An antibody against this site on an ACT domain-containing protein faces a mixed chemical problem. A helix and its adjoining loop present greasy side chains among acidic and basic ones, so a binder has to cover the former without stranding the latter away from water or a polar partner.

Target sequence: MSHLIHIELDRLEGSLLRILGLVERRGFNIDGAELYDLGEDKRGLSLTVRPRDLSRSLDILGLQIDRLYGIKRLASDPRGQAAPSPTEPKAKINA

Starting antibody Fv: VH: EVQLQQSGVELVRAGSSVKMSCKASGYSDADVYMNWVKQRPGQGLEWIGYNDMKTGYIAYNEKFKGKTTLTVDKSSSTAYMQLRSLTSEDSAVYFCARVDLSRTGKVKVYWGQGTTLTVSS VL: DIQMTQIPSSLSASLGDRVSISCRASQDVEGYLNWYQQKPDGTIKLLIYFADRLGSGVPSRFSGSGSGTDYSLTISNLEQEDIATYFCQQWNLYPKTFGGGTKLEIK

Predicted complex (target, then binder):
Amino acid sequence: MSHLIHIELDRLEGSLLRILGLVERRGFNIDGAELYDLGEDKRGLSLTVRPRDLSRSLDILGLQIDRLYGIKRLASDPRGQAAPSPTEPKAKINA
Amino acid sequence: EVQLQQSGVELVRAGSSVKMSCKASGYSDADVYMNWVKQRPGQGLEWIGYNDMKTGYIAYNEKFKGKTTLTVDKSSSTAYMQLRSLTSEDSAVYFCARVDLSRTGKVKVYWGQGTTLTVSS
Amino acid sequence: DIQMTQIPSSLSASLGDRVSISCRASQDVEGYLNWYQQKPDGTIKLLIYFADRLGSGVPSRFSGSGSGTDYSLTISNLEQEDIATYFCQQWNLYPKTFGGGTKLEIK
């Protein structure tokens, strides 16, 4: 089952790679990633993640993401409500 | 203080279903997970699963996935657990436990009073 | 599944004593280990989270320690209200699992 995570990043060097590395270290595959501009020296990241096996804890993943410096986990996509999509295309990076 | 209100004592016949409730009070900025735990006399505690009260995601202990259905009504902040095809093995006290995980790394756990289920043959 | 073994299963001690309860996991739980107290009336509350962090409103005579697979709960200066059954719980991997419990009595 895929899960959608929305994140606000500052522009500190390495912030994106730290998030992606953490997600993979906790045993989640990254099926999609969309990076976009939020203005005010902030970037948005929407991740589609899937646990590698049934034992991987989503509650701990969220907790560990919240500990990362320079990031903020969001309740929803800050660009508005997610558009309905019957099939998610390959990951896109929007500047 | 956060308090959980669980539904009352259930006495039901074998083969039937039961649906228990756990109403959470109090708003939180934290992630909120409503866990369910089974306690049989002399058997200790078994984790059944949780609802993510904000997203509706459900995590199950695979042992209980065929026996239980976890649901949530976000508008009333109430979590439900349905047990089906009841047998004497399902007679137990069932607790809900709200786990709040704050952004600062603090953990708060609030336990309900428990719902006693007795399955008669 | 991660098996959690608690020792002892029961314990008898005197008021004012210091006691320790052991909790061993079958594999590394990375400190995602909580301790709970269940009173005789059946009510349960959190004592310790993340192995060694004190829960809100919990007296400081309770403390936790450990890492990896080996954890302990220590209760200093036992009081009558500490009569309870104590459970450890790991939540590092699903399913979340509990120890078998330690029943504490005051002689």
């Amino acid at each position: 089952m895929s899960h959608l995570i929305h994140i606000e990043l500052d522009r500190l060097e390495g912030s994106l790679l730290r998030i992606l590395g953490l997600v993979e270290r906790r045993g989640f595959n990254i099926d999609g990633a969309e990076l976009y501009d939020l203005g005010e020296d902030k970037r948005g990241l929407s991740l589609t993640v899937r646990p590698r096996d049934l034992s991987r804890s989503l509650d701990i993943l969220g907790l560990q993401i919240d500990r990362l410096y320079g990031i903020k986990r969001l309740a929803s996509d800050p660009r508005g409500q997610a558009a309905p999509s019957p099939t998610e295309p390959k990951a896109k990076i929007n500047a | 203080e956060v308090q959980l209100q669980q539904s009352g004592v259930e006495l039901v016949r074998a083969g039937s279903s039961v649906k228990m409730s756990c109403k959470a009070s109090g708003y939180s900025d934290a992630d909120v997970y409503m866990n369910w735990v089974k306690q049989r006399p002399g058997q200790g505690l078994e984790w059944i699963g949780y609802n993510d009260m904000k997203t509706g995601y459900i995590a199950y202990n695979e042992k209980f996935k065929g026996k239980t259905t976890l649901t949530v009504d976000k508008s009333s902040s109430t979590a439900y657990m349905q047990l089906r095809s009841l047998t004497s093995e399902d007679s137990a006290v069932y607790f809900c436990a709200r786990v709040d995980l704050s952004r600062t790394g603090k953990v708060k756990v609030y336990w309900g009073q428990g719902t006693t289920l007795t399955v008669s043959s | 599944d991660i098996q959690m073994t608690q020792i002892p299963s029961s314990l008898s001690a005197s008021l004012g004593d210091r006691v320790s309860i052991s909790c061993r996991a079958s594999q590394d739980v990375e400190g995602y280990l909580n301790w709970y107290q269940q009173k005789p009336d059946g009510t349960i509350k959190l004592l310790i989270y993340f192995a060694d962090r004190l829960g809100s409103g919990v007296p400081s005579r309770f403390s936790g320690s450990g890492s990896g697979t080996d954890y302990s709960l220590t209760i200093s200066n036992l009081e009558q209200e500490d009569i309870a059954t104590y459970f450890c719980q790991q939540w590092n991997l699903y399913p979340k699992t509990f120890g078998g419990g330690t029943k504490l009595e005051i002689k």

All structures and outcomes here are computed, not measured, and each change in binding reflects how a structure prediction model rates that variant's interface. Numbering is sequential along each chain. Binder residues are labelled heavy or light, and all others belong to the target. Each round makes one substitution in the template, the best design so far.

## Round 1: heavy Ser102 to Arg

Heavy Ser102, in CDR-H3, only grazes Leu63. With arginine here, the binder's predicted hold on the target is essentially unchanged, and serine stays. Arginine also just brushes Leu63, so its extra length seems to find no use, although neighbouring heavy Arg103 now rests against Asp66.

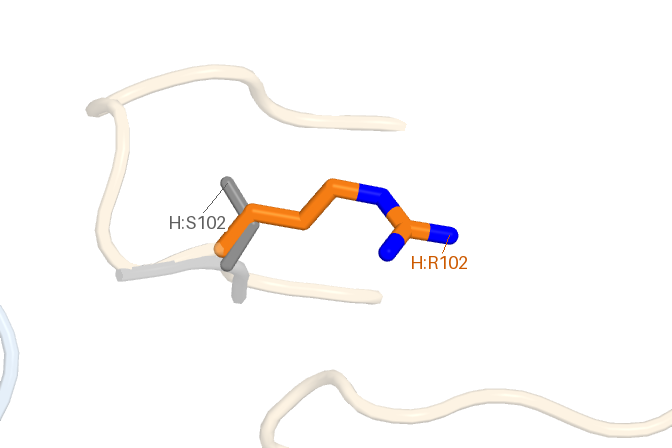
Heavy Ser102 to Arg, with the old side chain gray and the new one orange; target residues, blue in these close-ups, are too distant to be drawn here. Throughout, dashed lines are the polar contacts of just the one model drawn; the discussion ignores those that don't recur across predictions.

## Round 2: light Trp91 to Phe

Light Trp91, in CDR-L3, lies against Ile60 on the target helix. As far as predicted binding goes, phenylalanine is detrimental, and tryptophan stays. The smaller ring still meets Ile60 but probably covers less of the hydrophobic surface. Light Arg53 also ends up near Arg67, a pairing of like charges that may add to the cost.

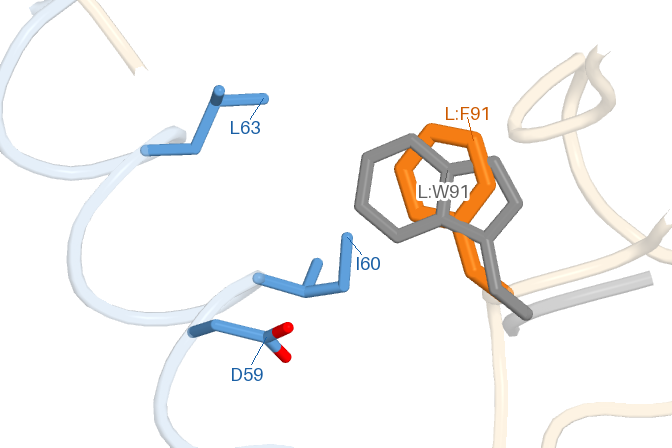
Light Trp91 to Phe, beside target Asp59, Ile60 and Leu63.

## Round 3: light Tyr94 to Asn

Light Tyr94, in CDR-L3, stretches along Ser55, Arg56 and Ser57. It shares a backbone-to-backbone hydrogen bond with Ser55 and also hydrogen-bonds to Asp59 and the backbone of Leu58. Against the target, the asparagine form is predicted to perform better than the template, and it becomes the new template.

Asparagine keeps only the backbone bond and packing with Ser55, while light Lys96 gains a hydrogen bond to Ser57. Removing the bulky ring may let the two loops settle together more comfortably. A residue with many contacts is not necessarily the best fit.

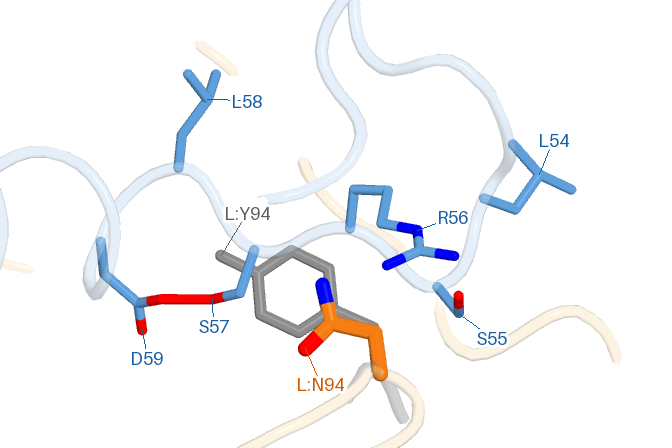
Light Tyr94 to Asn, with the target stretch from Leu54 to Asp59.

## Round 4: heavy Tyr33 to Phe

Heavy Tyr33, in CDR-H1, sits against Asp59. With phenylalanine on the binder, computed affinity roughly matches that of the template, which is kept. The ring makes the same contact, suggesting that the hydroxyl adds little.

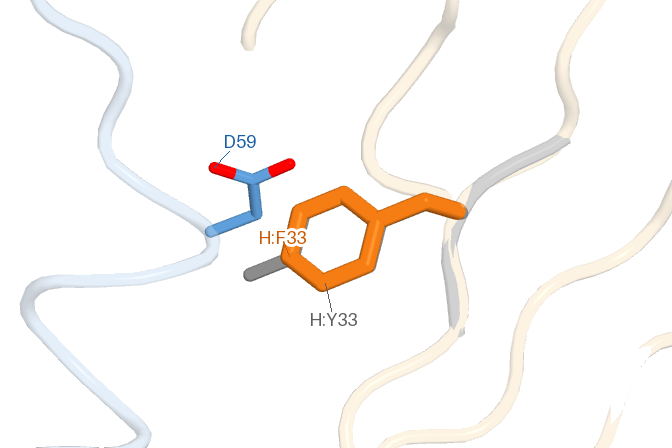
Heavy Tyr33 to Phe beside target Asp59, with the old binder laid onto the new pose.

## Round 5: light Leu93 to Thr

Light Leu93, in CDR-L3, leans on Ser55 in the target loop. With threonine, the modelled grip loosens, so leucine remains. Threonine still meets Ser55, and heavy Tyr50 even gains a hydrogen bond to Asp59. The contacts do not explain the loss.

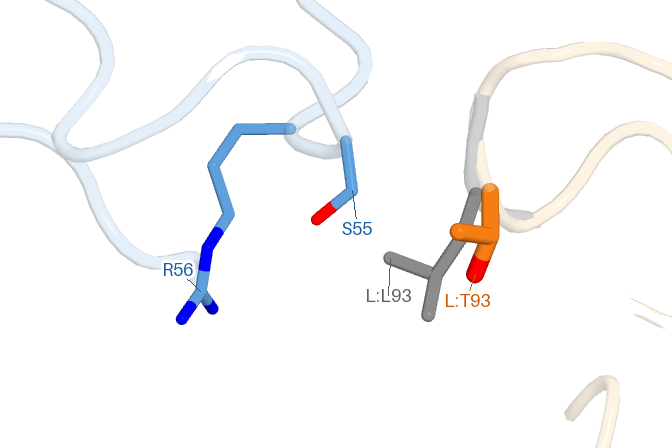
Light Leu93 to Thr, near target Ser55 and Arg56.

## Round 6: light Phe50 to Ser

Light Phe50, in CDR-L2, rests on Leu63. For binding the target, serine is predicted to be detrimental and is not adopted. It makes no consistent contact, probably because such a short, polar side chain cannot reach and shelter the leucine as the ring does.

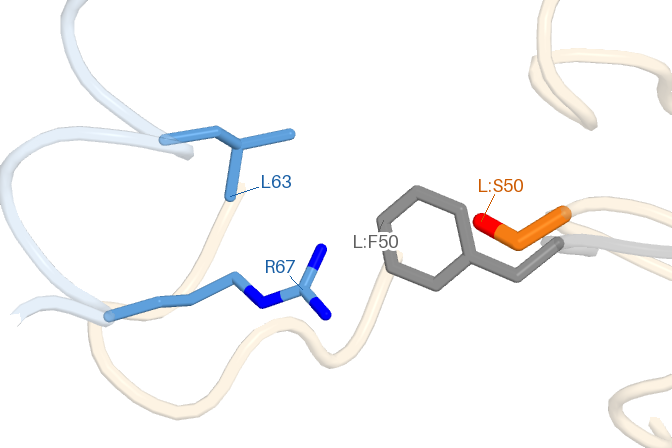
Light Phe50 to Ser, with target Leu63 and Arg67.

## Round 7: heavy Asp31 to Ile

Heavy Asp31, in CDR-H1, forms a salt bridge with Arg73 on a target strand. The isoleucine form performs worse than the template in the prediction, and aspartate stays.

Isoleucine only skims Asp66 and Arg73. Elsewhere, heavy Tyr50 and heavy Arg103 gain hydrogen bonds to the backbones of Asp59 and Ile71 respectively, and heavy Arg103 no longer sits close to the like charge of Arg73. These adjustments apparently fail to repay the lost salt bridge.

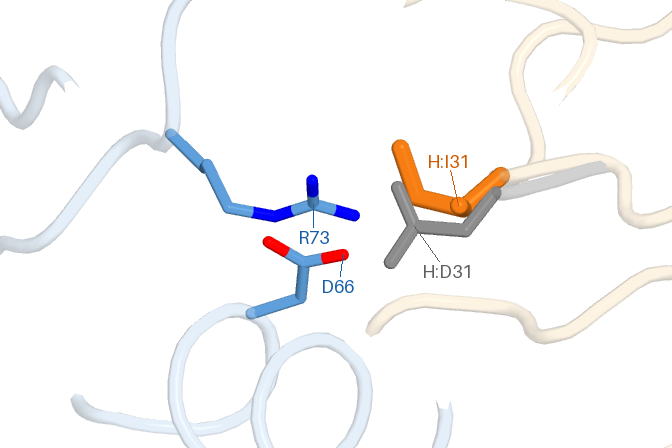
Heavy Asp31 to Ile near target Asp66 and Arg73, with the old binder laid onto the new pose.

## Round 8: light Leu93 to His

Light Leu93, lying against Ser55, is now exchanged for histidine. Predicted affinity decreases relative to the template, and leucine is retained. Histidine hardly reaches Ser55. Both it and threonine are more polar than leucine and differently shaped, so the position may prefer a leucine-like hydrophobic side chain.

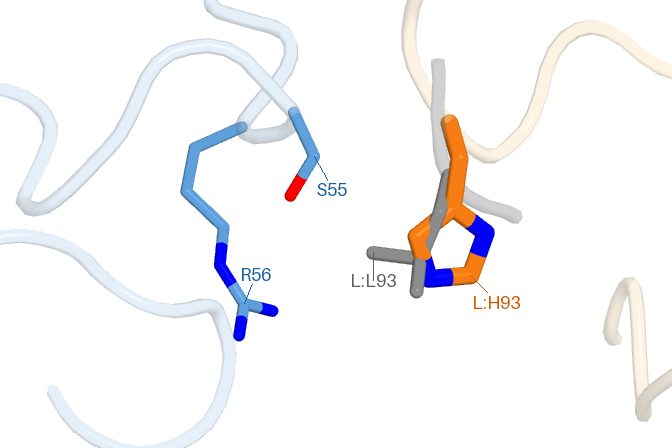
Light Leu93 to His, near target Ser55 and Arg56.

## Round 9: heavy Gly105 to Gln

Heavy Gly105, in CDR-H3, has no side chain and makes only glancing contact with Leu63. With glutamine, the binder's predicted hold tightens, and this variant becomes the template.

Glutamine hydrogen-bonds to the backbone of Leu63 and to Arg67, and also lies along that arginine. It likely helps because it is long enough to span the gap to the helix, and its neutral amide can both donate and accept hydrogen bonds.

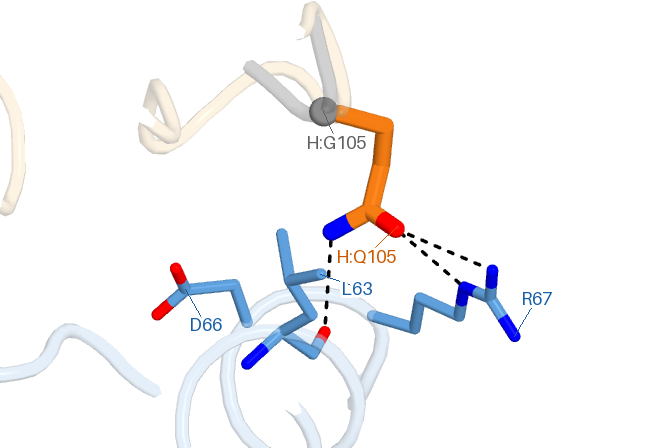
Heavy Gly105 to Gln, with target Leu63, Asp66 and Arg67.

## Round 10: heavy Tyr57 to Leu

Heavy Tyr57, in CDR-H2, contacts Met1 and Leu58. As far as modelled binding goes, leucine is neutral, and the template stands. Leucine meets Met1 and His3, while light Leu93 picks up contact with Arg56. One set of packing contacts seems to be traded for another of similar worth.

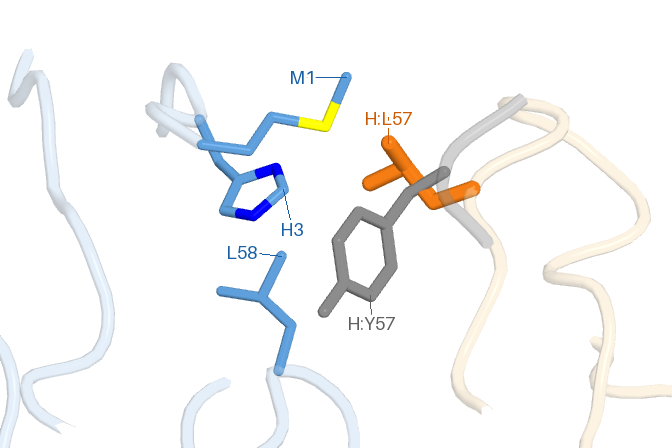
Heavy Tyr57 to Leu, among target Met1, His3 and Leu58.

## Round 11: heavy Leu101 to Lys

Heavy Leu101, in CDR-H3, nestles against Asp59 and Leu63. The lysine form is predicted to perform far worse than the template and is discarded. No reliable arrangement of the complex emerges, so its contacts cannot be read. Although Asp59 might look like a partner for lysine, burying a charge beside Leu63 plausibly costs more than any pairing returns.

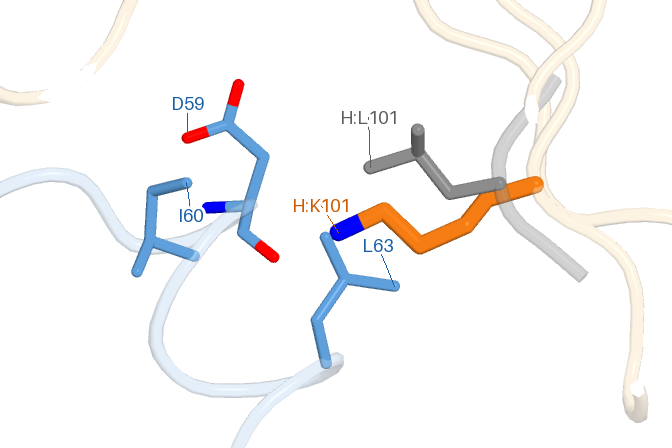
Heavy Leu101 to Lys, laid onto the earlier design's pose, with target Asp59, Ile60 and Leu63.

## Round 12: light Asn92 to Tyr

Light Asn92, in CDR-L3, hydrogen-bonds to Arg26. With tyrosine on the binder, expected affinity is about level with the template, so asparagine stays. Tyrosine merely brushes Arg26 and Ile60, and light Phe50 loses its packing against Leu63. The contacts leave it unclear why these losses cost so little.

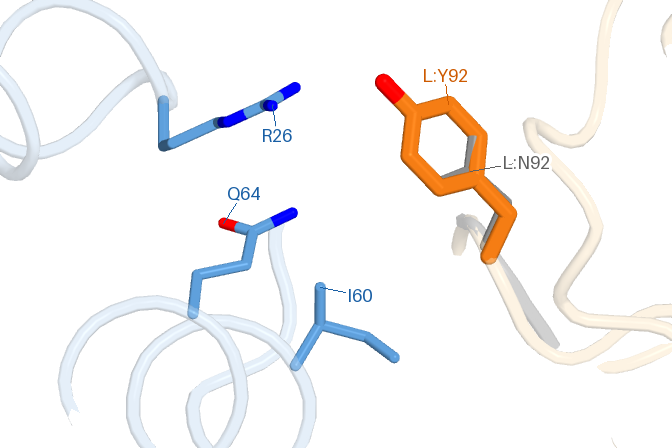
Light Asn92 to Tyr, with target Arg26, Ile60 and Gln64.

## Round 13: light Trp91 to Tyr

In the current template, light Trp91 covers both Ile60 and Leu63. With tyrosine, the predicted hold loosens sharply, and tryptophan is kept. The variant cannot be placed on the target with confidence. Together with the phenylalanine result, this suggests that an aromatic ring alone is insufficient and that the broad indole matters. A hydroxyl may be an added burden in this greasy spot.

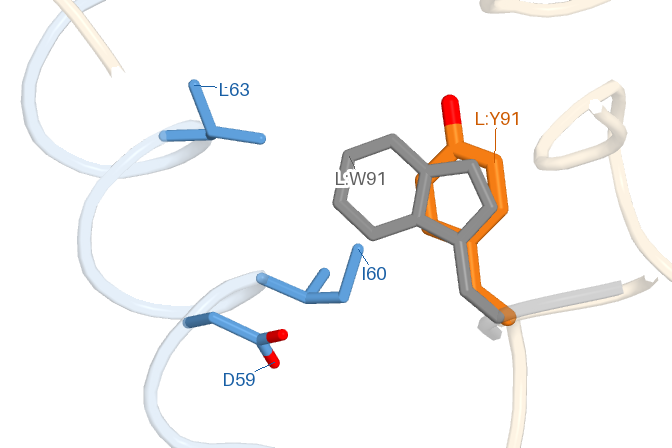
Light Trp91 to Tyr, laid onto the earlier design's pose, with target Asp59, Ile60 and Leu63.

## Round 14: light Tyr32 to Lys

Light Tyr32, in CDR-L1, presses on Ile60 and hydrogen-bonds to Gln64. For predicted binding, lysine is severely detrimental, and tyrosine remains. The modelled complex is too uncertain to show new contacts. A flexible, charged chain probably cannot replace a ring that offers both a flat hydrophobic face and a polar tip.

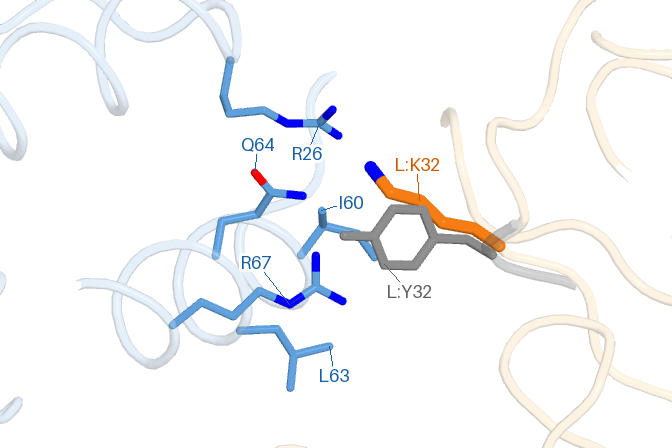
Light Tyr32 to Lys, laid onto the earlier design's pose, with target Arg26, Ile60, Leu63, Gln64 and Arg67.

## Round 15: heavy Tyr57 to Met

Heavy Tyr57 still touches Met1 and Leu58. Against the target, the methionine form is predicted to perform on a par with the template, which is retained. Methionine lies against His3 and Leu58. As with leucine, a sizeable nonpolar side chain seems able to find equivalent packing here.

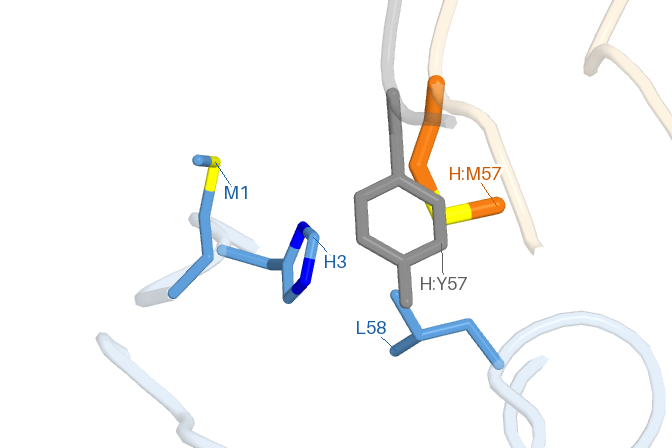
Heavy Tyr57 to Met, among target Met1, His3 and Leu58.

## Round 16: heavy Ser102 to Trp

Heavy Ser102 now lightly touches Leu63 and Asp66. With tryptophan on the binder, computed affinity is about the same as the template's, and serine stays. Even this large ring only grazes Leu63, which suggests, as arginine does, that the position faces mostly away from the target.

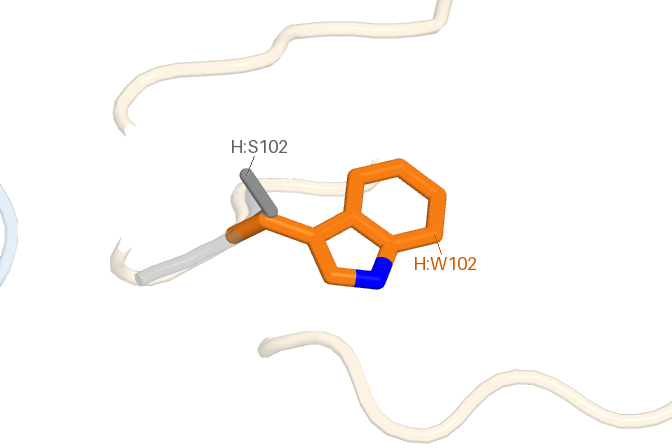
Heavy Ser102 to Trp, with no target residue near enough to be drawn.

## What the target asks of a binder

The best design overall carries light Tyr94 to Asn and heavy Gly105 to Gln. It is predicted to bind far better than the starting antibody, although confidence in its modelled interface is only moderate.

Final sequence: VH: EVQLQQSGVELVRAGSSVKMSCKASGYSDADVYMNWVKQRPGQGLEWIGYNDMKTGYIAYNEKFKGKTTLTVDKSSSTAYMQLRSLTSEDSAVYFCARVDLSRTQKVKVYWGQGTTLTVSS VL: DIQMTQIPSSLSASLGDRVSISCRASQDVEGYLNWYQQKPDGTIKLLIYFADRLGSGVPSRFSGSGSGTDYSLTISNLEQEDIATYFCQQWNLNPKTFGGGTKLEIK

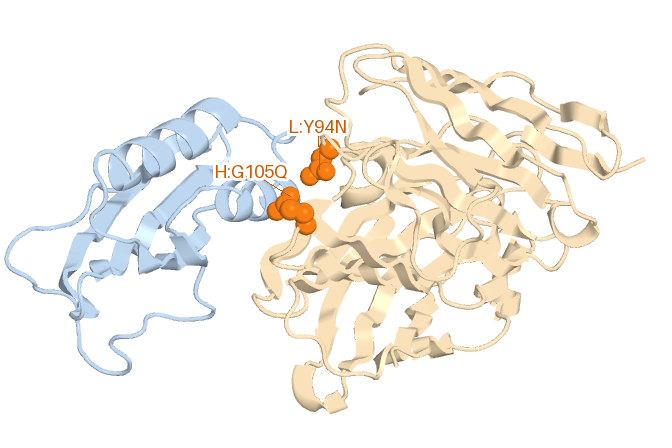
The whole final complex, with the target pale blue, the binder pale orange and the side chains that differ from the start as orange spheres.

The predictions favor a hydrophobic cover over Ile60 and Leu63, built from tryptophan at light 91, tyrosine at light 32, phenylalanine at light 50 and leucine at heavy 101. Around it, they favor matched polar groups: an acid at heavy 31 for Arg73, and glutamine at heavy 105 for Arg67 and the helix backbone. At the Ser55 loop, they prefer leucine at light 93 and compact asparagine over tyrosine at light 94. Salt bridges from light Glu30 to Arg26 and from light Lys96 to Asp59 are present in both the starting and final models, but no round tests them.

Heavy 33, 57 and 102 and light 92 tolerate the substitutions tried, without predicted gain. The changes the predictions argue against are shrinking the aromatic residues over the helix, putting lysine into that hydrophobic cover, making light 93 more polar, and removing the acid that pairs with Arg73.